# A nanobody on the helical face of a RidA family protein

The surface covered by this nanobody is formed by two helical stretches of a RidA family protein from Flavobacterium. It combines a hydrophobic strip with polar and charged groups around its margins.

Target sequence: MDLKAQTIATFQNLERQLQNCNATFKDVVKMNTYIVNFNPEMDLPIFRKVRKHFLGNENYPASTLVGIQSLGRKEWLIEIEAIAVVQ

Starting nanobody: DVQLVESGGGLVQAGGSLRVSCAASGRTDRLLEMGWFRQAPGKEREFVAAINLLLESTYYADSVKGRFTISRDSAKNTVYLQMNSLKPEDTAVYYCAASTLYLAGRVDLAELYQYWGQGTQVTVSS

Backbone model:
Amino acid sequence: MDLKAQTIATFQNLERQLQNCNATFKDVVKMNTYIVNFNPEMDLPIFRKVRKHFLGNENYPASTLVGIQSLGRKEWLIEIEAIAVVQ
Amino acid sequence: DVQLVESGGGLVQAGGSLRVSCAASGRTDRLLEMGWFRQAPGKEREFVAAINLLLESTYYADSVKGRFTISRDSAKNTVYLQMNSLKPEDTAVYYCAASTLYLAGRVDLAELYQYWGQGTQVTVSS
């Protein structure tokens, strides 16, 4: 599975986790993104396109995106974690 | 809140071609998967083809591979099914379906699609 497909799957899984807590992406206040061997020219457009699909065009959470050497499994290219605040 | 409208069905001779279209309207911004299913009289509905709207990956039932092509026009929220080398067994009502879920290749599972059109008749005469 390439980076674009993993990014879509990761956002969908995060959305499911938020829904289990009665939250949506609008409740997220911090998001950390980790991309293996990050190439900004190649990877950032991919990430932004998928993020726009799930989060829309505005009011993004405080965000950190960094390149890393590896994740917990060889096949993983991206990991996203988020903190949401609900009423 | 999503409406799907199929068009382009009709009568065609065996060996001929036909293009059906599915226009999505309403809250389409979250759609990820769109596809075609068909149902012949007295038979169960079967998967035909699907496209992921972000990945643009395509999937086909074995019975239509090489003859049918699914594509999209992102500017118009429209998905097309080009059907070539048509056979009488392709005669069916063709339904457009859509999902907000990433199906990860499980695109042939009708229960995973949230929205359905009313269908368009395709009849292939011998």

Residues are numbered sequentially along each chain, without an antibody numbering scheme. The nanobody's three binding loops share the site: CDR1 meets the target's Glu15, His53 and Phe54, CDR2 covers Lys4, Ala5, Ile8 and His53, and CDR3 lies against Ile8, Ala9 and Gln12.

All structures and binding effects described here are computed estimates that experiments would have to confirm. Each step makes one or two swaps in the nanobody and compares the variant with its parent, the best design up to that point.

## Arg30 and the surrounding loops

Step 1 combines R30K and L54F. The nanobody's Arg30 forms a salt bridge with the target's Glu15, makes a backbone hydrogen bond to His53 and rests on Phe54. Its Leu54 has a backbone hydrogen bond to Lys4 and lies against Ile8 and His53. Under this variant, interaction with the target is predicted to be strongly disfavoured, and no reliable binding arrangement emerges. Lysine may lack the reach of arginine, or phenylalanine may be too rigid for the site; the pair cannot distinguish these causes.

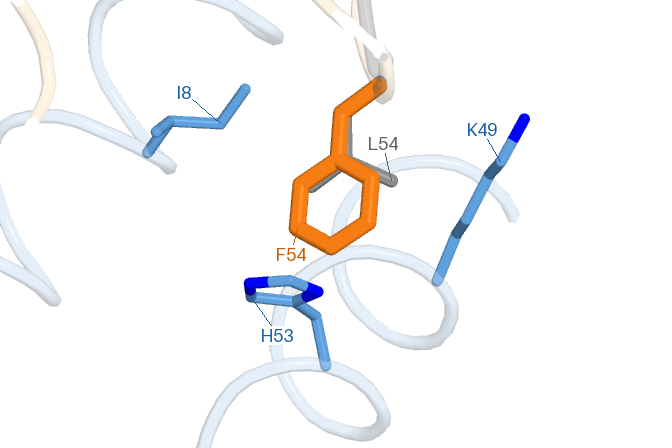
L54F is laid onto the parent's pose near the target's Ile8, Lys49 and His53, with the old side chain gray, the new one orange and target residues blue. Throughout, dashed lines are the polar contacts of just the one model drawn; the description keeps to bonds found in a majority of the models.

Step 2 pairs R30N, at the salt bridge to Glu15, with L101D, where the nanobody's leucine only grazes the target's Gln12. The pair is likely to be very detrimental to binding. The model cannot place the variant with confidence. Asparagine is short and neutral, and aspartate brings a negative charge toward a helix that already carries Glu15, so either could contribute.

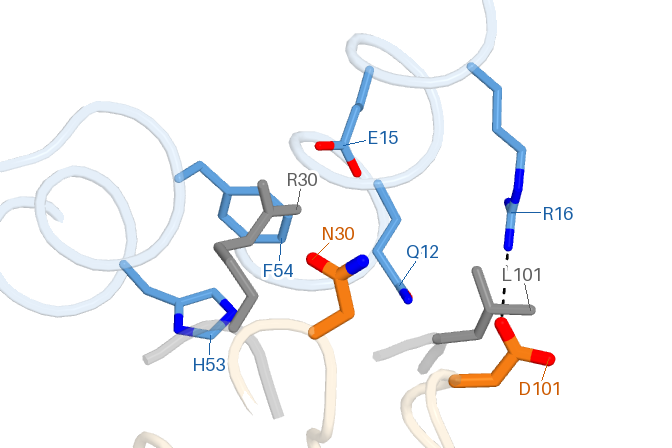
R30N and L101D are shown with the target's Gln12, Glu15, Arg16, His53 and Phe54.

Step 3 is L31V, at a CDR1 leucine in marginal contact with the target's His53. The predicted interaction loses strength against the parent, and its geometry becomes uncertain. So light a contact does not explain the loss, though leucine may help to shape the loop.

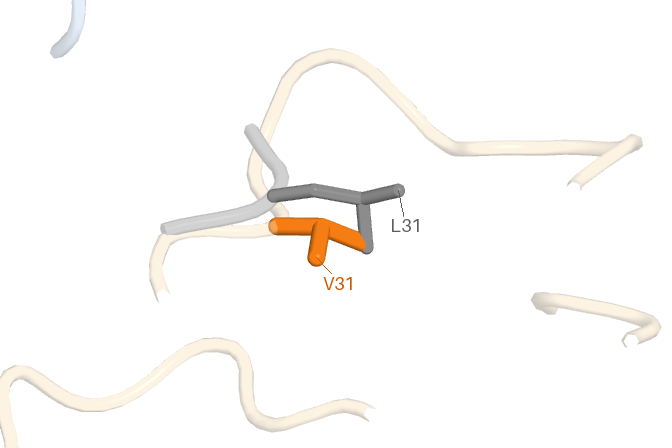
L31V is shown with no target residue close enough to be drawn.

Step 4 joins L54P and Y102F. Leu54 lies on the target's Ile8 and His53, while Tyr102 covers Ile8 and Ala9 and makes a backbone hydrogen bond to Gln12. Interaction is expected to be heavily disfavoured, with no dependable pose. Proline restricts the backbone at a residue hydrogen-bonded to Lys4, and phenylalanine lacks the tyrosine hydroxyl, but their effects cannot be separated.

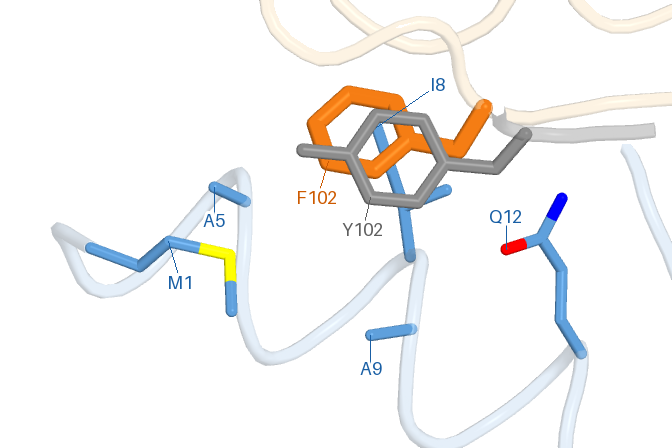
Y102F is shown with the target's Met1, Ala5, Ile8, Ala9 and Gln12.

Step 5 makes R30S and L32F, replacing the partner of the target's Glu15 and a leucine that sits against His53. Relative to the parent, the combination is likely to be highly detrimental to binding. No convincing complex results. Serine cannot form the salt bridge, and an aromatic ring may crowd His53.

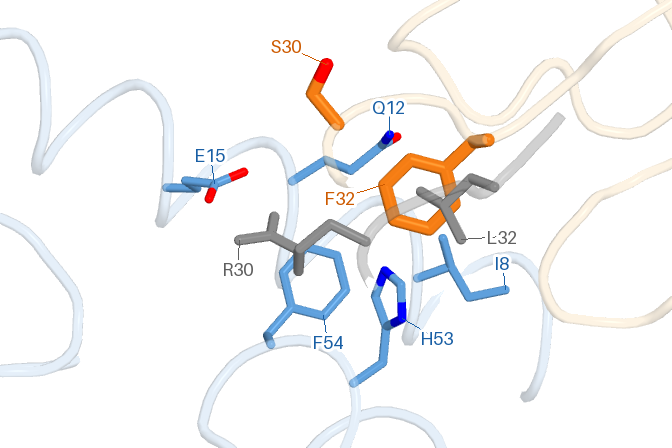
L32F and R30S are shown with the target's Ile8, Gln12, Glu15, His53 and Phe54.

Step 6 changes the same arginine alone, as R30W, at its contacts with the target's Glu15, His53 and Phe54. The modelled interaction loses much of its strength, and the pose is unresolved. Tryptophan offers ample surface for packing but no charge, which suggests that this position needs a long, cationic side chain more than it needs bulk.

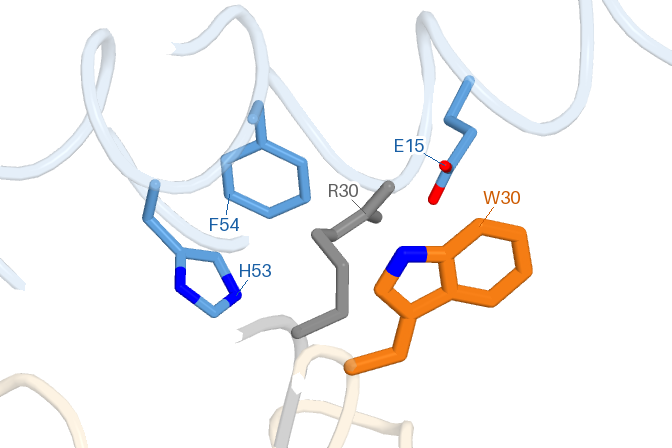
R30W is shown with the target's Glu15, His53 and Phe54.

## Around Ile8 and Gln12

Step 7 is Y102T, at the CDR3 ring that covers the target's Ile8 and Ala9. Under this swap, interaction is predicted to be sharply disfavoured. The variant finds no trustworthy placement. Threonine retains a hydroxyl but is probably too small to cover this hydrophobic part of the helix.

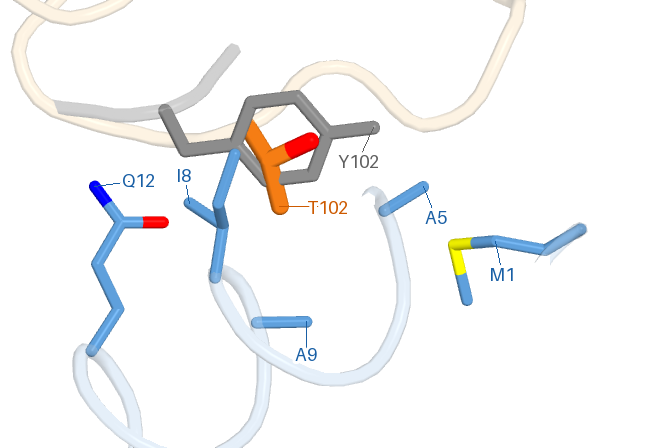
Y102T is shown with the target's Met1, Ala5, Ile8, Ala9 and Gln12.

Step 8 combines L54M and T100K. Leu54 touches the target's Ile8 and His53 and hydrogen-bonds through the backbone to Lys4, whereas Thr100 only brushes Gln12. The pair is likely to be beneficial for binding, and the variant becomes the parent. Met54 keeps the leucine's contacts and adds packing against Lys4 and Val50, while Lys100 stays at the fringe of Gln12. A flexible, unbranched side chain plausibly fits further between the helices, although neither swap is tested alone and the lysine's charge could also matter.

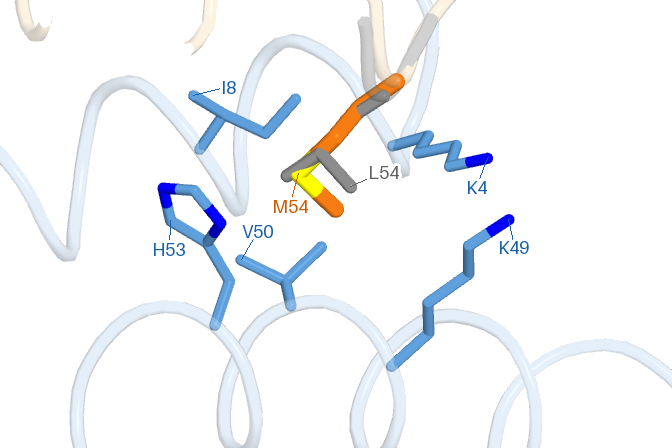
L54M is shown with the target's Lys4, Ile8, Lys49, Val50 and His53.

Step 9 turns to CDR1 with D29Y and L31E. Asp29 makes a backbone hydrogen bond to the target's His53, which Leu31 scarcely reaches. The computed interaction falls far below the parent's strength, leaving no credible pose. Either the bulky ring or the relocated negative charge could unsettle the loop.

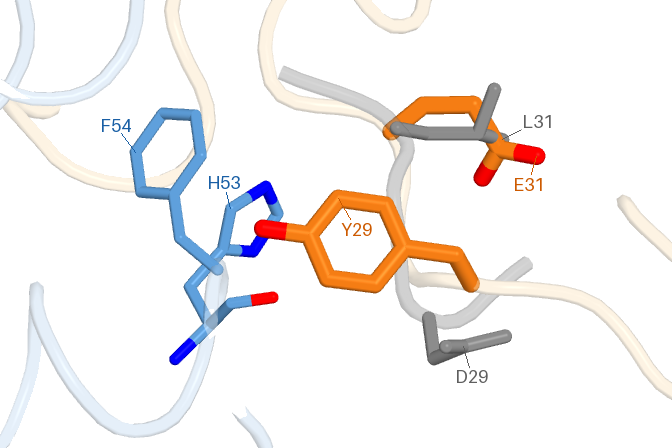
D29Y and L31E are laid onto the parent's pose beside the target's His53 and Phe54.

Step 10 is L101M, at the CDR3 leucine that skims the target's Gln12. Interaction is predicted to be disfavoured. Methionine makes the same faint contact, so the contacts offer no explanation for the difference.

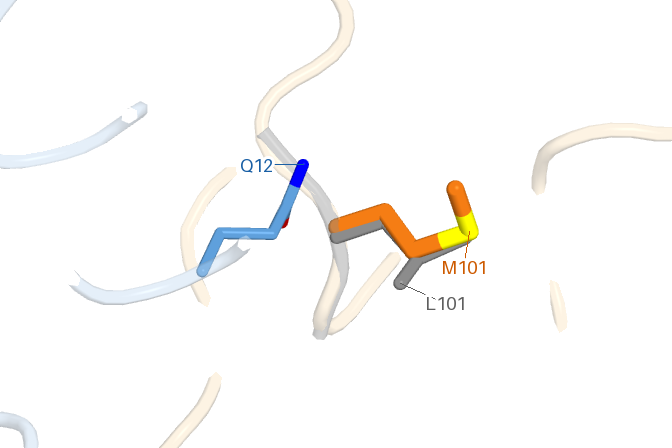
L101M is shown with the target's Gln12.

## CDR1 beside His53

Step 11 is D29R, replacing the aspartate that has a backbone hydrogen bond to the target's His53. The swap is likely to be beneficial for binding and is carried forward alongside Met54 and Lys100. Arg29 hydrogen-bonds to the backbone of both Lys52 and His53. Carbonyl groups near the end of a helix often lack partners, and a long, positively charged donor probably suits them better than a short acid does.

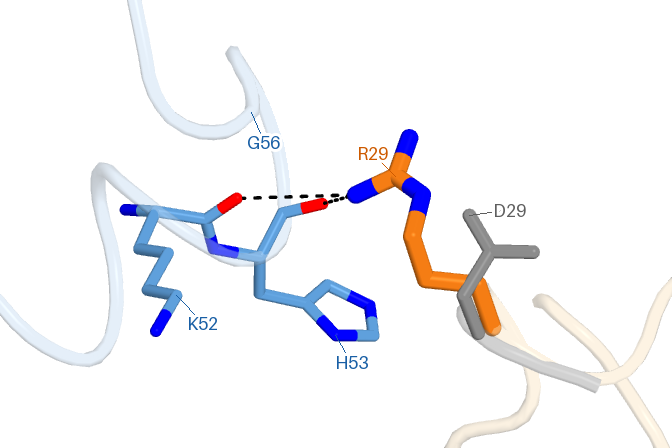
D29R is shown with the target's Lys52, His53 and Gly56.

Step 12 makes L32Y alone, at the leucine resting against the target's His53. The interaction is expected to lose a great deal of strength against the new parent, and no clear docking geometry remains. The space may suit a compact aliphatic group but not an aromatic ring, a reading consistent with the earlier variant carrying Phe32.

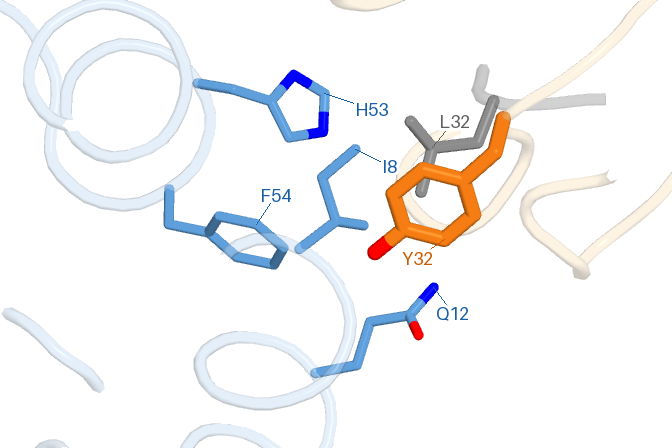
L32Y is shown with the target's Ile8, Gln12, His53 and Phe54.

Step 13 pairs L32I and L101I, at leucines that meet the target's His53 and, lightly, Gln12. Interaction is predicted to be strongly disfavoured, and the complex is poorly defined. Isoleucine has the same size as leucine but branches nearer the backbone, so shape seems to matter at one or both positions.

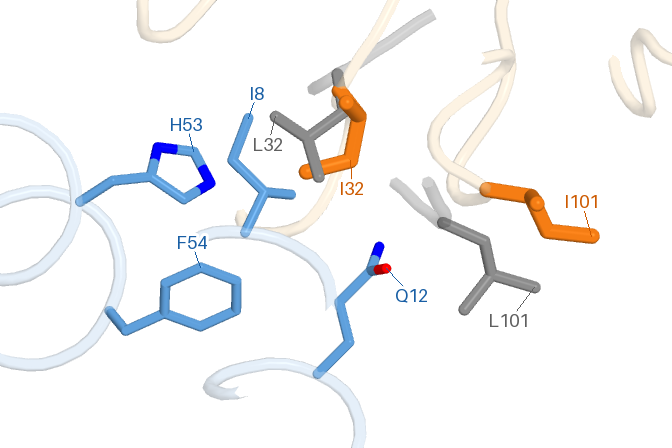
L32I and L101I are shown with the target's Ile8, Gln12, His53 and Phe54.

## Across the two helices

Step 14 combines M54L and L55K in CDR2. Met54 reaches the target's Lys4, Ile8, Val50 and His53, and Leu55 lies over Lys4, Ala5 and Ile8. The pair is likely to be very detrimental to binding, with no secure pose. Since the starting design docks with Leu54, suspicion falls on Lys55, which would put a charge on a hydrophobic patch beside Lys4. The reversal at position 54 may add to the loss.

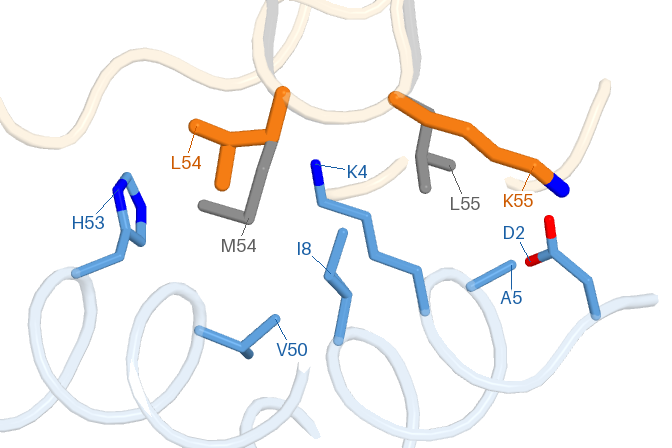
M54L and L55K are laid onto the parent's pose near the target's Asp2, Lys4, Ala5, Ile8, Val50 and His53.

Step 15 is L55I alone, over the target's Lys4, Ala5 and Ile8. The predicted interaction loses much of the parent's strength and cannot be positioned reliably. Hydrophobicity by itself appears insufficient here, and leucine's shape may be needed to lie snugly on the helix.

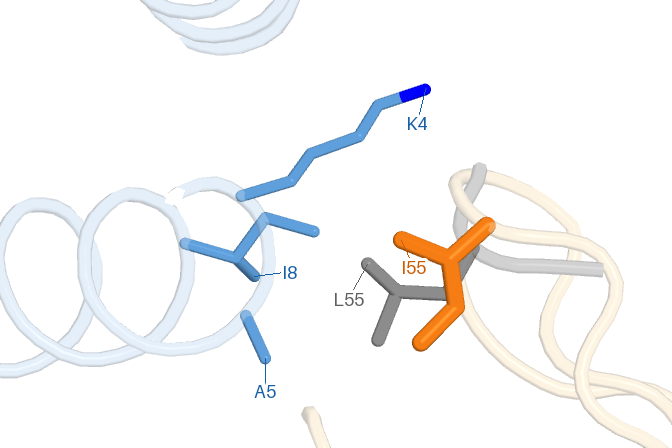
L55I is laid onto the parent's pose beside the target's Lys4, Ala5 and Ile8.

Step 16 joins R29T and L32W, replacing the arginine bonded to the target's Lys52 and His53 backbone and the leucine against His53. Interaction is expected to be greatly disfavoured, and the model settles on no firm arrangement. Threonine probably cannot reach those backbone groups, while tryptophan is larger still than the rings already tried at position 32. Either could account for the result.

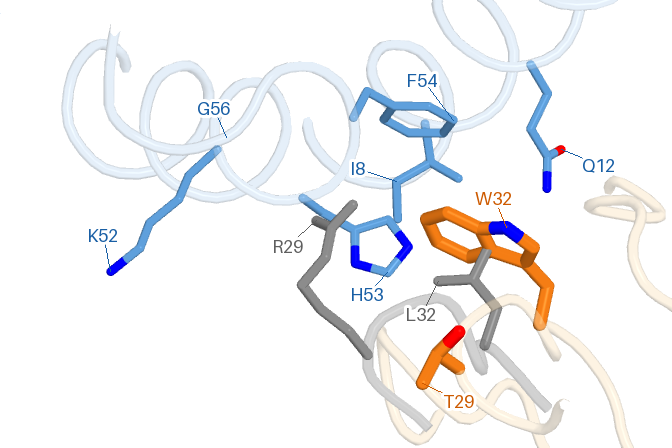
L32W and R29T are shown with the target's Ile8, Gln12, Lys52, His53, Phe54 and Gly56.

Step 17 is Y102H, at the tyrosine spanning the target's Ile8, Ala9 and Gln12. The swap is likely to be severely detrimental to binding, and the pose is again indeterminate. Histidine's ring is smaller and more polar, so it may cover the strip poorly. Together with the threonine and phenylalanine variants, this suggests a preference for the whole tyrosine side chain, though the hydroxyl's role is never isolated.

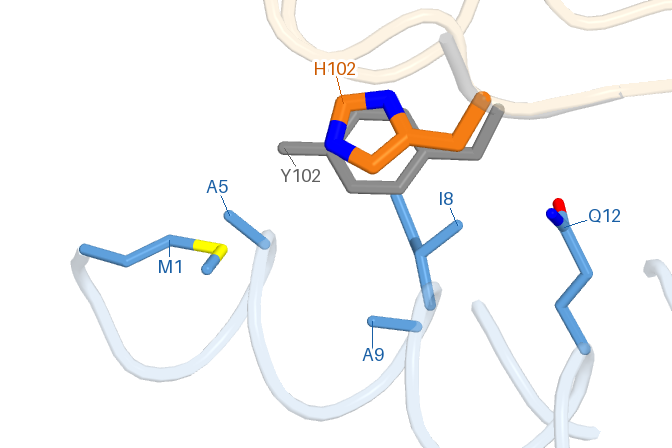
Y102H is shown with the target's Met1, Ala5, Ile8, Ala9 and Gln12.

## The assembled interface

The best design is the one from step 11, carrying D29R, L54M and T100K. It is predicted to bind far better than the starting nanobody, and its modelled interface is moderately confident.

Final nanobody: DVQLVESGGGLVQAGGSLRVSCAASGRTRRLLEMGWFRQAPGKEREFVAAINLMLESTYYADSVKGRFTISRDSAKNTVYLQMNSLKPEDTAVYYCAASKLYLAGRVDLAELYQYWGQGTQVTVSS

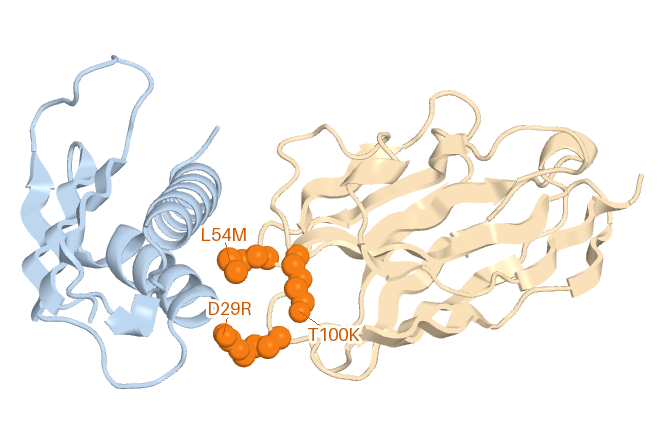
The whole final complex is shown with the target pale blue, the nanobody pale orange and the side chains that differ from the start as orange spheres.

The predictions favour a binder that covers the target's hydrophobic strip with closely fitted side chains. Flexible Met54 reaches between the helices to Ile8, Val50 and His53, Leu55 lies on Lys4, Ala5 and Ile8, and the broad ring of Tyr102 covers Ile8 and Ala9. Compact Leu32 sits against His53. At the margin, the favoured side chains are long and cationic: Arg29 meets the backbone of Lys52 and His53, while Arg30 pairs with Glu15 and rests on His53 and Phe54. Lys100 accompanies Met54, with no separate evidence of benefit.

The same predictions argue against replacing Arg30, placing an aromatic ring at position 32 or shrinking Tyr102. Even conservative swaps deserve caution, including isoleucine at position 55 and changes to Leu31 and Leu101, where leucine is favoured despite having little contact with the target.